User: The target is an arginine--tRNA ligase from Eubacteriales, possibly just one domain of it.

Target sequence: MKTPGKVKLFLLTEKEETDLIGMLAAFPEEIRTAALTYDPSRITRYAIDLASCFHKFYNAHRVNCEDHALRDARVVLCNCVRIVIQNALTVLSVTAPERM

Starting nanobody, numbered sequentially along the chain: QVQLVESGGGLVQAGGSLRLSCAASGRTFIIFAMGWFRQAPGKEREFVAAIDIIGSSTYYADSVKGRFTISRDNAKNTVYLQMNSLKPEDTAVYYCAADTTFNFDLREEEAYDYWGQGTQVTVSS

This is the structural model for those sequences.
């Protein structure tokens, strides 16, 4: 994975990309609100919406494109989405009992 | 922890239609996407269609675009594959699959961690 400090993230200008960036930026506050209100369903809804937003992006654009600077930026975006989804799932697994 | 059950397969004449259903049951936090794959005799299993959990993004193999439609039931963990204008080359075992771990490329088998047992579709000429 390329170091984010050298990646030109300002190249992410497509609507699907900016929607994802906005959702990613909202995650810390979503966690805080869910905790303060004892409402883990907010995290479920967030994860579903983020995943759907990602698939719109992935369907509309090629991550592995000819422009290597744009490709590197898109790879960072994809990795950020994966990390946030994984964190959301981890939070949900702690707050929900498993059924046998 | 997720069980997938396909139904709706059978024998149909070329030009006909079938509707496959896949019901997901069991306990999980989220199913992020569901898809259909198929395997014809002597061939590798191939992607057919996929849909995200909200139903806003759909994906189709080129060979089925315009003829097949994937959809989901808003009230159930059920997806459907409406297959129109069927051709003998559509003959295959059709498998339902679910992604519960979140994966990028829904056209790839590796995106799915749960699979159904498959339902046979046979299109006679």
């Amino acid at each position: 994975m390329k170091t984010p400090g050298k990646v030109k993230l300002f190249l992410l200008t497509e609507k699907e990309e900016t929607d994802l960036i906005g959702m990613l930026a909202a995650f810390p506050e979503e966690i805080r609100t869910a905790a303060l209100t004892y409402d883990p369903s907010r995290i479920t809804r967030y994860a579903i919406d983020l995943a759907s937003c990602f698939h719109k992006f992935y369907n509309a654009h090629r991550v592995n494109c000819e422009d290597h600077a744009l490709r590197d930026a898109r790879v960072v975006l994809c990795n950020c989405v994966r990390i946030v989804i994984q964190n959301a799932l981890t939070v949900l697994s702690v707050t929900a009992p498993e059924r046998m | 922890q997720v069980q997938l059950v396909e139904s709706g397969g059978g024998l149909v004449q070329a030009g006909g239609s079938l509707r496959l259903s896949c019901a997901a049951s069991g306990r999980t936090f989220i199913i992020f996407a569901m898809g259909w794959f198929r395997q014809a005799p002597g061939k590798e299993r191939e992607f057919v269609a996929a849909i995200d959990i909200i139903g806003s993004s759909t994906y189709y193999a080129d060979s089925v675009k315009g003829r097949f439609t994937i959809s989901r039931d808003n009230a159930k963990n059920t997806v459907y594959l409406q297959m129109n204008s069927l051709k003998p080359e559509d003959t295959a075992v059709y498998y339902c699959a679910a992604d519960t771990t979140f994966n990028f490329d829904l056209r790839e088998e590796e995106a799915y961690d749960y699979w159904g047992q498959g339902t046979q579709v046979t299109v006679s000429s």

Model: All structures here are models, and every effect on binding comes from a calculation rather than an experiment.

User: What does Y59->N + L106->Y do to the nanobody?

Model: Computed binding goes down. In CDR2, the binder's Y59 rests against the target's N59, and the shorter asparagine keeps no steady contact. In CDR3, tyrosine at 106 lies on target H55 just as leucine does. Binder I54 also loses target I48, so the mutant seems to give up packing without gaining any. The start remains the parent sequence.

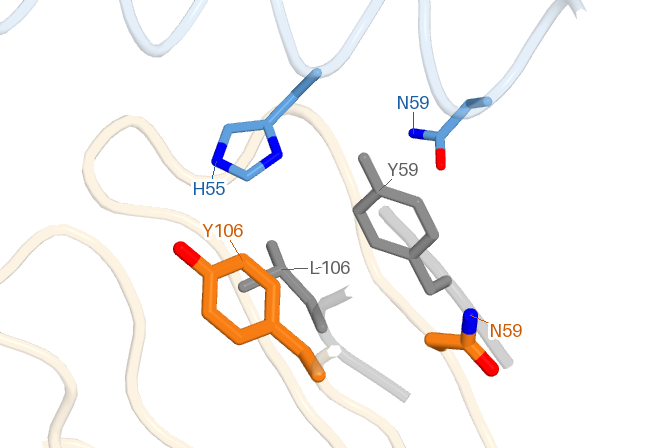
Y59->N and L106->Y near target H55 and N59, with old side chains gray, new ones orange and target residues blue. Only one of the repeated predictions is pictured each time, with dashes for its possible hydrogen bonds; some don't hold up in repeat predictions, and the text doesn't count them.

User: How about S57->T + F104->V?

Model: This pair is predicted to impair binding severely, and the mutant has no reliable docked structure. In the parent, F104 of CDR3 fits against target F54, Y58, C78 and R82, while S57 of CDR2 only grazes target H55 and K56. Valine is probably too small to cover the ring's patch, though the swaps aren't tested separately.

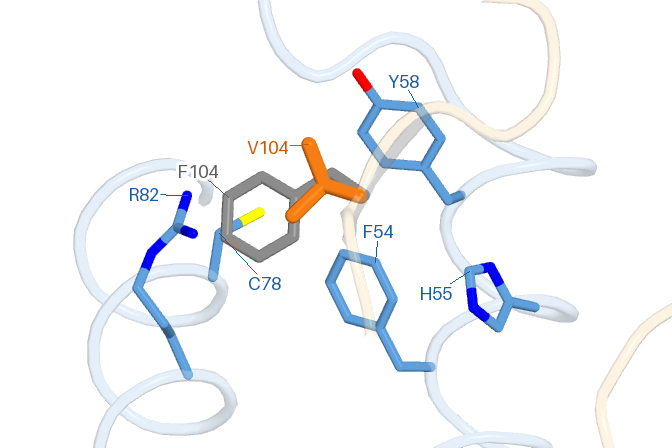
F104->V laid onto the parent's pose, with target F54, H55, Y58, C78 and R82.

User: And S56->W + T100->M?

Model: Computed binding drops sharply, and the model cannot place the nanobody with confidence. The parent's S56, in CDR2, hydrogen bonds to target S52, and T100, in CDR3, just brushes target L89. Tryptophan removes the hydroxyl and may be too bulky for such a close polar contact. Methionine's share is unknown.

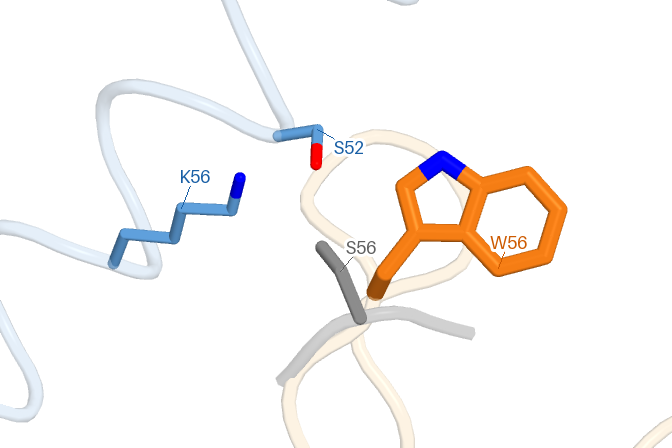
S56->W superimposed on the parent's pose, near target S52 and K56.

User: What happens with Y59->R + F104->Y?

Model: Together they are predicted to strengthen binding. Binder R59 still lies against target N59 and now hydrogen bonds to it. Y104 keeps the ring's packing on target F54, Y58, C78 and R82, and adds hydrogen bonds to R82 and the C78 backbone. Elsewhere, binder D52 and I54 gain packing on target S52 and D49 respectively, while I53 loosens from target I48.

Both swaps add polar bonds while preserving packing, a plausible source of the gain. This mutant becomes the parent sequence.

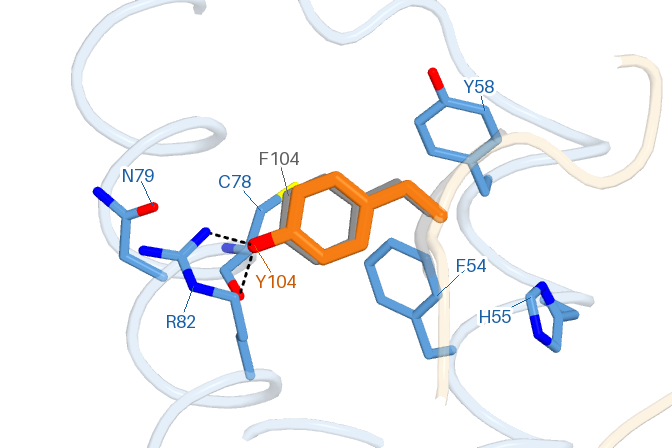
F104->Y among target F54, H55, Y58, C78, N79 and R82.

User: What about R27->K + F32->W, both in CDR1?

Model: They are predicted to be very harmful, and no trustworthy pose emerges. R27 has no steady hold on the target, whereas F32 sits against target A47, A51, I85 and L89. That makes tryptophan the likelier culprit, since its double ring may not fit this hydrophobic patch.

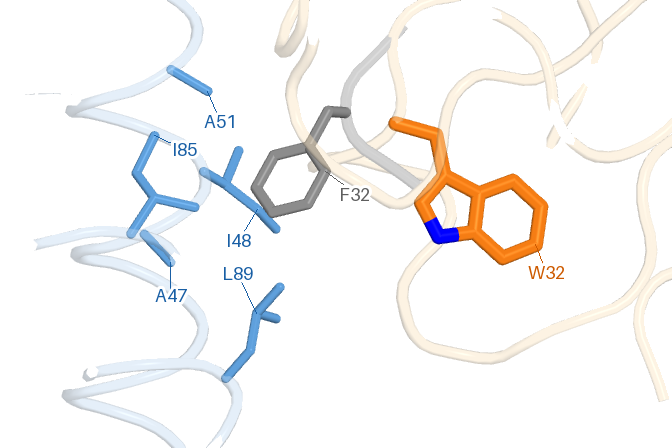
F32->W laid onto the parent's pose, with target A47, I48, A51, I85 and L89.

User: How does I53->L + D105->Y fare?

Model: Computed binding falls steeply, and the binder's placement becomes uncertain. In the parent, I53 of CDR2 hardly reaches target I48, and D105 of CDR3 leans on target Y58. Trading a small charged side chain for a large ring could disturb the loop beside Y104, but these few contacts don't establish a cause.

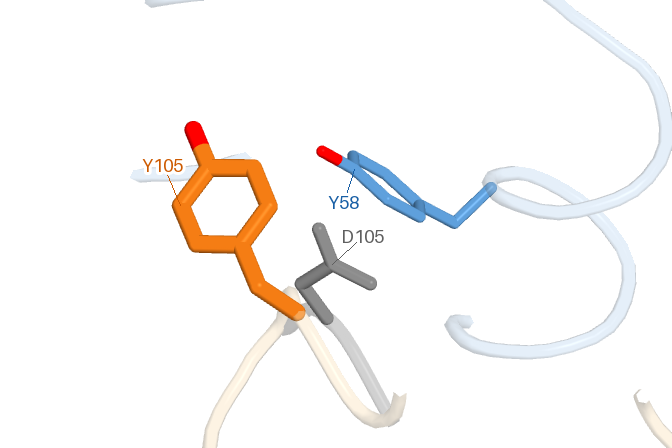
D105->Y beside target Y58.

User: And I30->Y + S56->T?

Model: The mutant is predicted to weaken binding greatly, with no dependable model of the complex. I30, in CDR1, packs against target T44 and I48, and S56 hydrogen bonds to the backbone of target S52. Tyrosine is much larger than isoleucine, and threonine adds a methyl beside the bonding hydroxyl, so either might crowd its site.

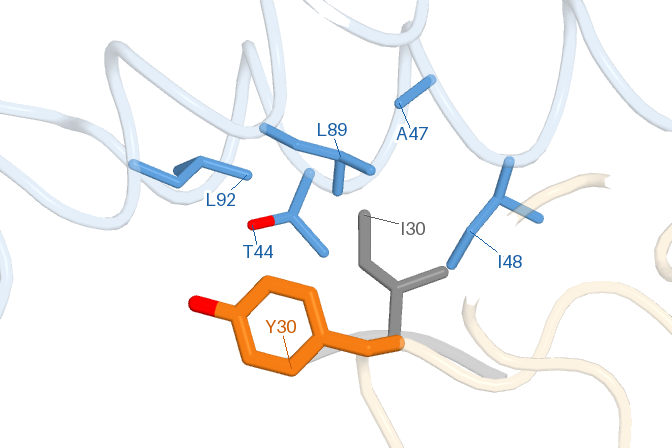
I30->Y placed on the parent's pose, with target T44, A47, I48, L89 and L92.

User: What does R59->T + L106->Y do?

Model: Computed binding goes down a long way. Threonine scarcely reaches target N59, losing arginine's hydrogen bond, while Y106 keeps leucine's contact with target H55. Other contacts reshuffle: binder S57 picks up a hydrogen bond to target N59, for example, but F32, D52 and I54 each lose some packing.

Both short residues tried at binder position 59 lose their hold, suggesting that reach matters. Both come paired with L106->Y, however, so the tyrosine may share the blame.

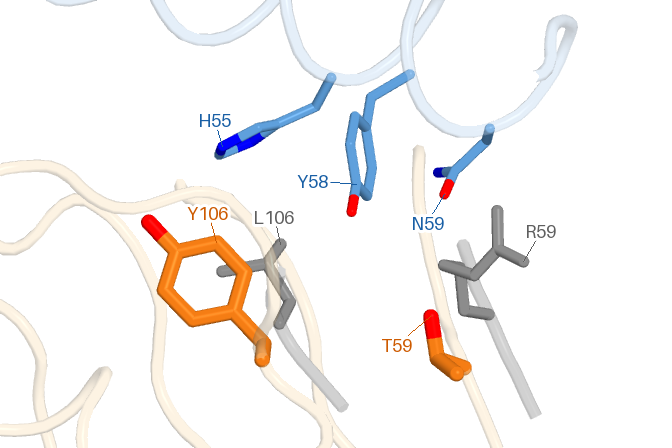
R59->T and L106->Y near target H55, Y58 and N59.

User: What about F32->L + I54->Q?

Model: This combination is predicted to improve binding. Leucine gives up phenylalanine's contacts with target A47, I85 and L89, keeps A51 and adds I48. In CDR2, Q54 still packs on target I48 and S52, and forms a hydrogen bond to target D49, which isoleucine only touches. Binder I30 gains target L92 and I53 regains target I48, while F102 loses target H55.

An amide plausibly suits the acidic D49 better than a hydrocarbon does, and the smaller leucine may let neighbors settle closer. Both swaps enter the parent sequence.

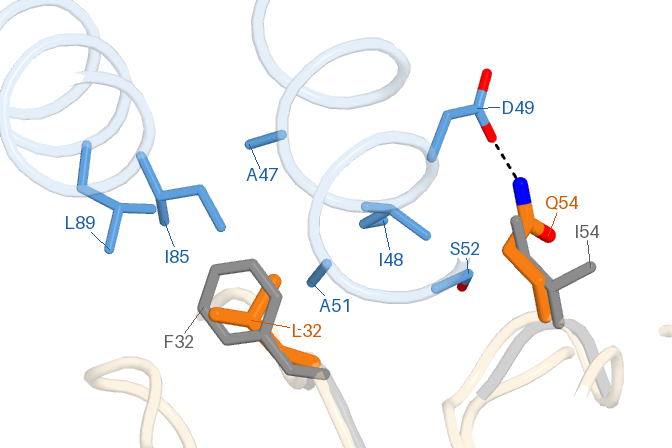
F32->L and I54->Q with target A47, I48, D49, A51, S52, I85 and L89.

User: How about S57->T + Y104->F?

Model: It is predicted to impair binding. Phenylalanine covers the same target residues but cannot make the tyrosine's hydrogen bonds, which in this parent go to target N79 and the C78 backbone. T57 packs on target H55 and N59, which serine only skims. The lost hydroxyl is a reasonable explanation, though threonine may contribute. The parent keeps S57 and Y104.

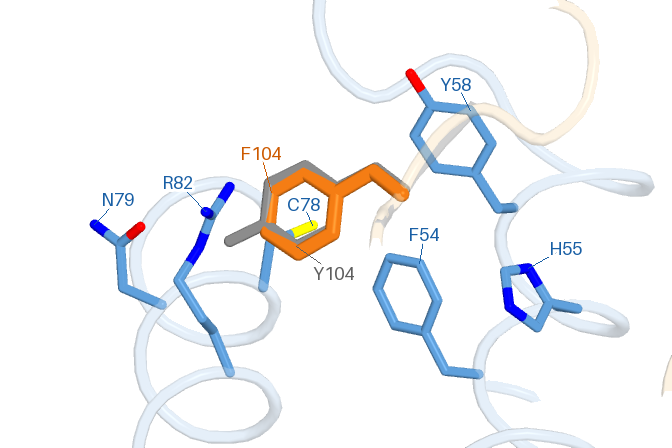
Y104->F among target F54, H55, Y58, C78, N79 and R82.

User: And L32->I + S57->G?

Model: A large fall in computed binding follows. Isoleucine, which branches closer to the backbone, keeps target A51 but misses I48. Glycine loses serine's light contacts and may make CDR2 more flexible. Binder F102 and the backbone of N103 both gain contact with target H55, apparently without compensating.

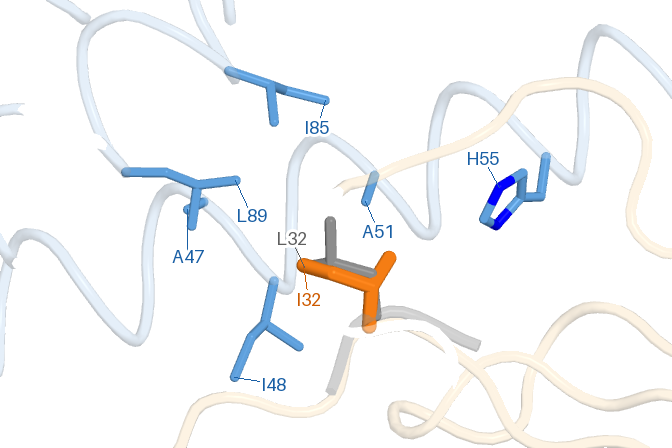
L32->I with target A47, I48, A51, H55, I85 and L89.

User: What happens with S56->D + S57->E?

Model: These swaps are predicted to be strongly harmful. Neither acidic residue holds a steady contact, so the hydrogen bond from S56 to the backbone of target S52 disappears. Binder L32 also slips off target I48. A backbone carbonyl needs a hydrogen bond donor, which may be why aspartate cannot stand in for serine, and the adjacent negative charges may repel each other.

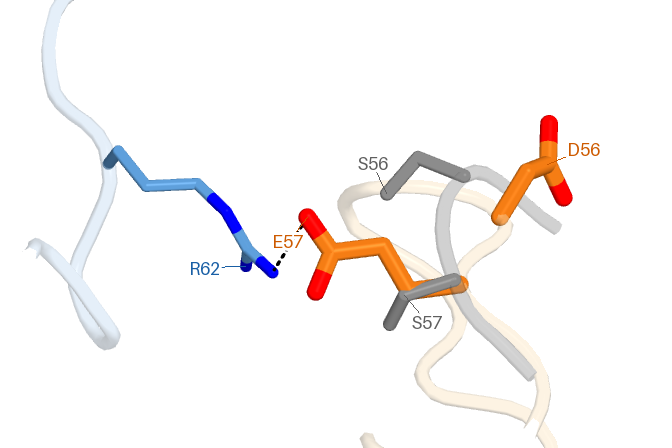
S56->D and S57->E with target R62, the parent binder laid onto the mutant's pose.

User: What about N103->T + D105->S in CDR3?

Model: Computed binding drops heavily, with no convincing pose. The parent's N103 only brushes target H55, and D105 rests on target Y58, too little to explain the loss. These residues flank Y104 and might help shape its loop.

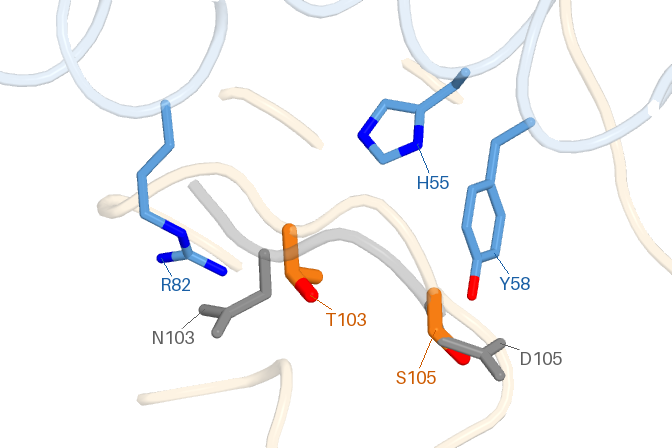
N103->T and D105->S laid onto the parent's pose, with target H55, Y58 and R82.

User: And S57->R + D105->G?

Model: The pair is predicted to weaken binding badly, and the docking is again uncertain. Arginine puts a long, positive side chain where serine skims target H55, K56 and N59, while glycine removes the side chain that meets target Y58. Every mutant replacing D105 lacks a reliable pose, which hints at a structural role, though each carries a second swap.

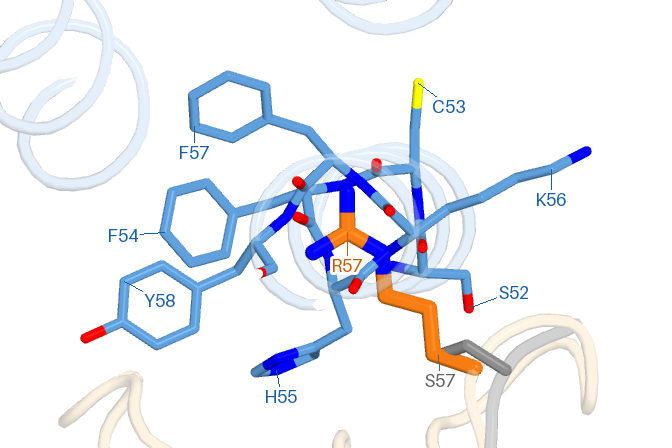
S57->R superimposed on the parent's pose, along target S52 through Y58, including H55 and K56.

User: How does D52->T + T100->D turn out?

Model: Computed binding is far lower, and the model finds no clear placement. D52, in CDR2, hydrogen bonds to target S52 and packs against both it and H55, an arrangement threonine may not reproduce. Aspartate at 100 also brings a charge near the hydrophobic target L89. Either could be costly.

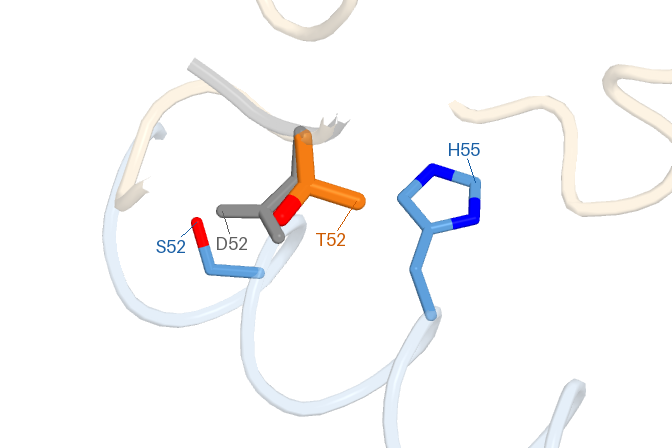
D52->T laid onto the parent's pose, beside target S52 and H55.

User: What does Q54->I + S57->T do?

Model: Computed binding goes down. Isoleucine packs on target I48, D49 and S52 but forfeits glutamine's hydrogen bond to D49. T57 again meets target H55 and N59, and binder I30 gains target L89. The result fits a preference for a polar partner at D49, although threonine appears only in mutants that fare worse and could itself be a liability.

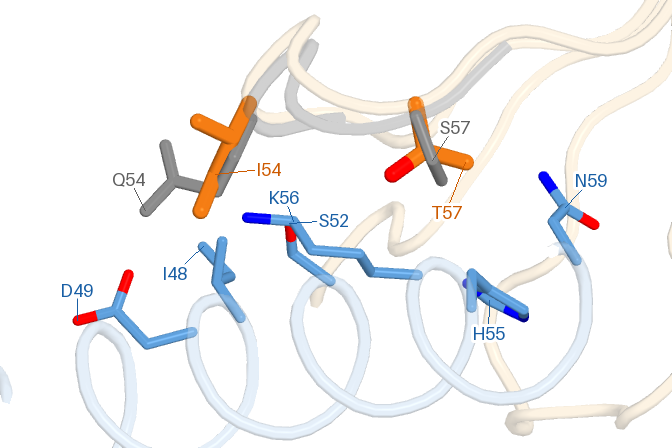
Q54->I and S57->T with target I48, D49, S52, H55, K56 and N59.

User: And I53->Q + S57->N?

Model: This mutant is predicted to impair binding considerably. Q53 keeps isoleucine's contact with target I48. N57 does much more than serine, hydrogen bonding to the side chain and backbone of target S52 and packing on H55 and K56. Yet binder I30 loses target T44, I48 and L92. The new CDR2 bonds seem to come at the expense of CDR1's hydrophobic packing.

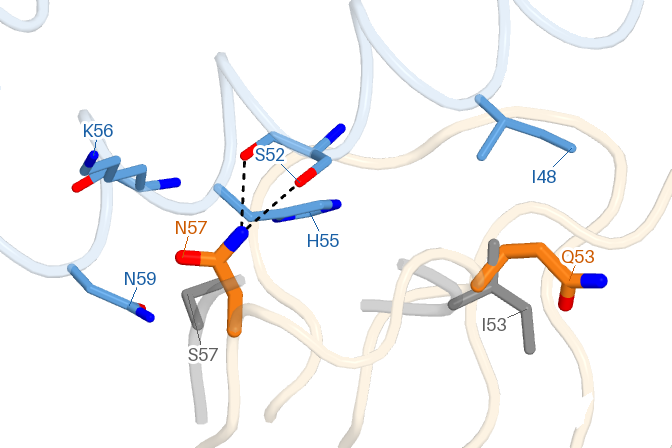
I53->Q and S57->N with target I48, S52, H55, K56 and N59.

User: Which design comes out best overall?

Model: The parent sequence carrying F32->L + I54->Q + Y59->R + F104->Y. It is predicted to bind better than the start, and its interface is modelled with confidence.

Its sequence is: QVQLVESGGGLVQAGGSLRLSCAASGRTFIILAMGWFRQAPGKEREFVAAIDIQGSSTRYADSVKGRFTISRDNAKNTVYLQMNSLKPEDTAVYYCAADTTFNYDLREEEAYDYWGQGTQVTVSS

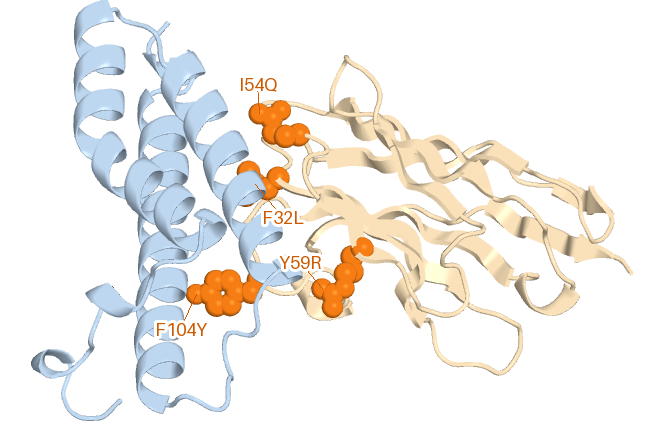
The whole final complex, with the target pale blue, the binder pale orange and the side chains that differ from the start as orange spheres.

User: What does this target want from a binder?

Model: The predictions favor hydrophobic packing on its helices, supplemented by well-placed hydrogen bonds. Since the swaps all come in pairs, preferences at single positions are inferences.

In CDR3, they favor two aromatic rings: F102 against target A51, F54, V81, R82 and I85, and Y104 against target F54, Y58, C78 and R82, with a hydroxyl for N79 and the C78 backbone. Beside these, binder D105 and L106 meet target Y58 and H55 respectively.

Around target I48, they favor medium-sized aliphatic side chains, namely the binder's I30, L32 and I53. The rest of the CDR2 contact calls for polar groups: D52 and a small S56 for target S52, Q54 for target D49, and a long R59 for target N59.

They disfavor larger rings at binder positions 30, 32 and 56, short side chains at 59 and 104, an acidic pair at 56 and 57, and replacing D52, S57 or D105. Extra contacts in one loop are also a poor trade, in these predictions, when another loop loses its hydrophobic packing.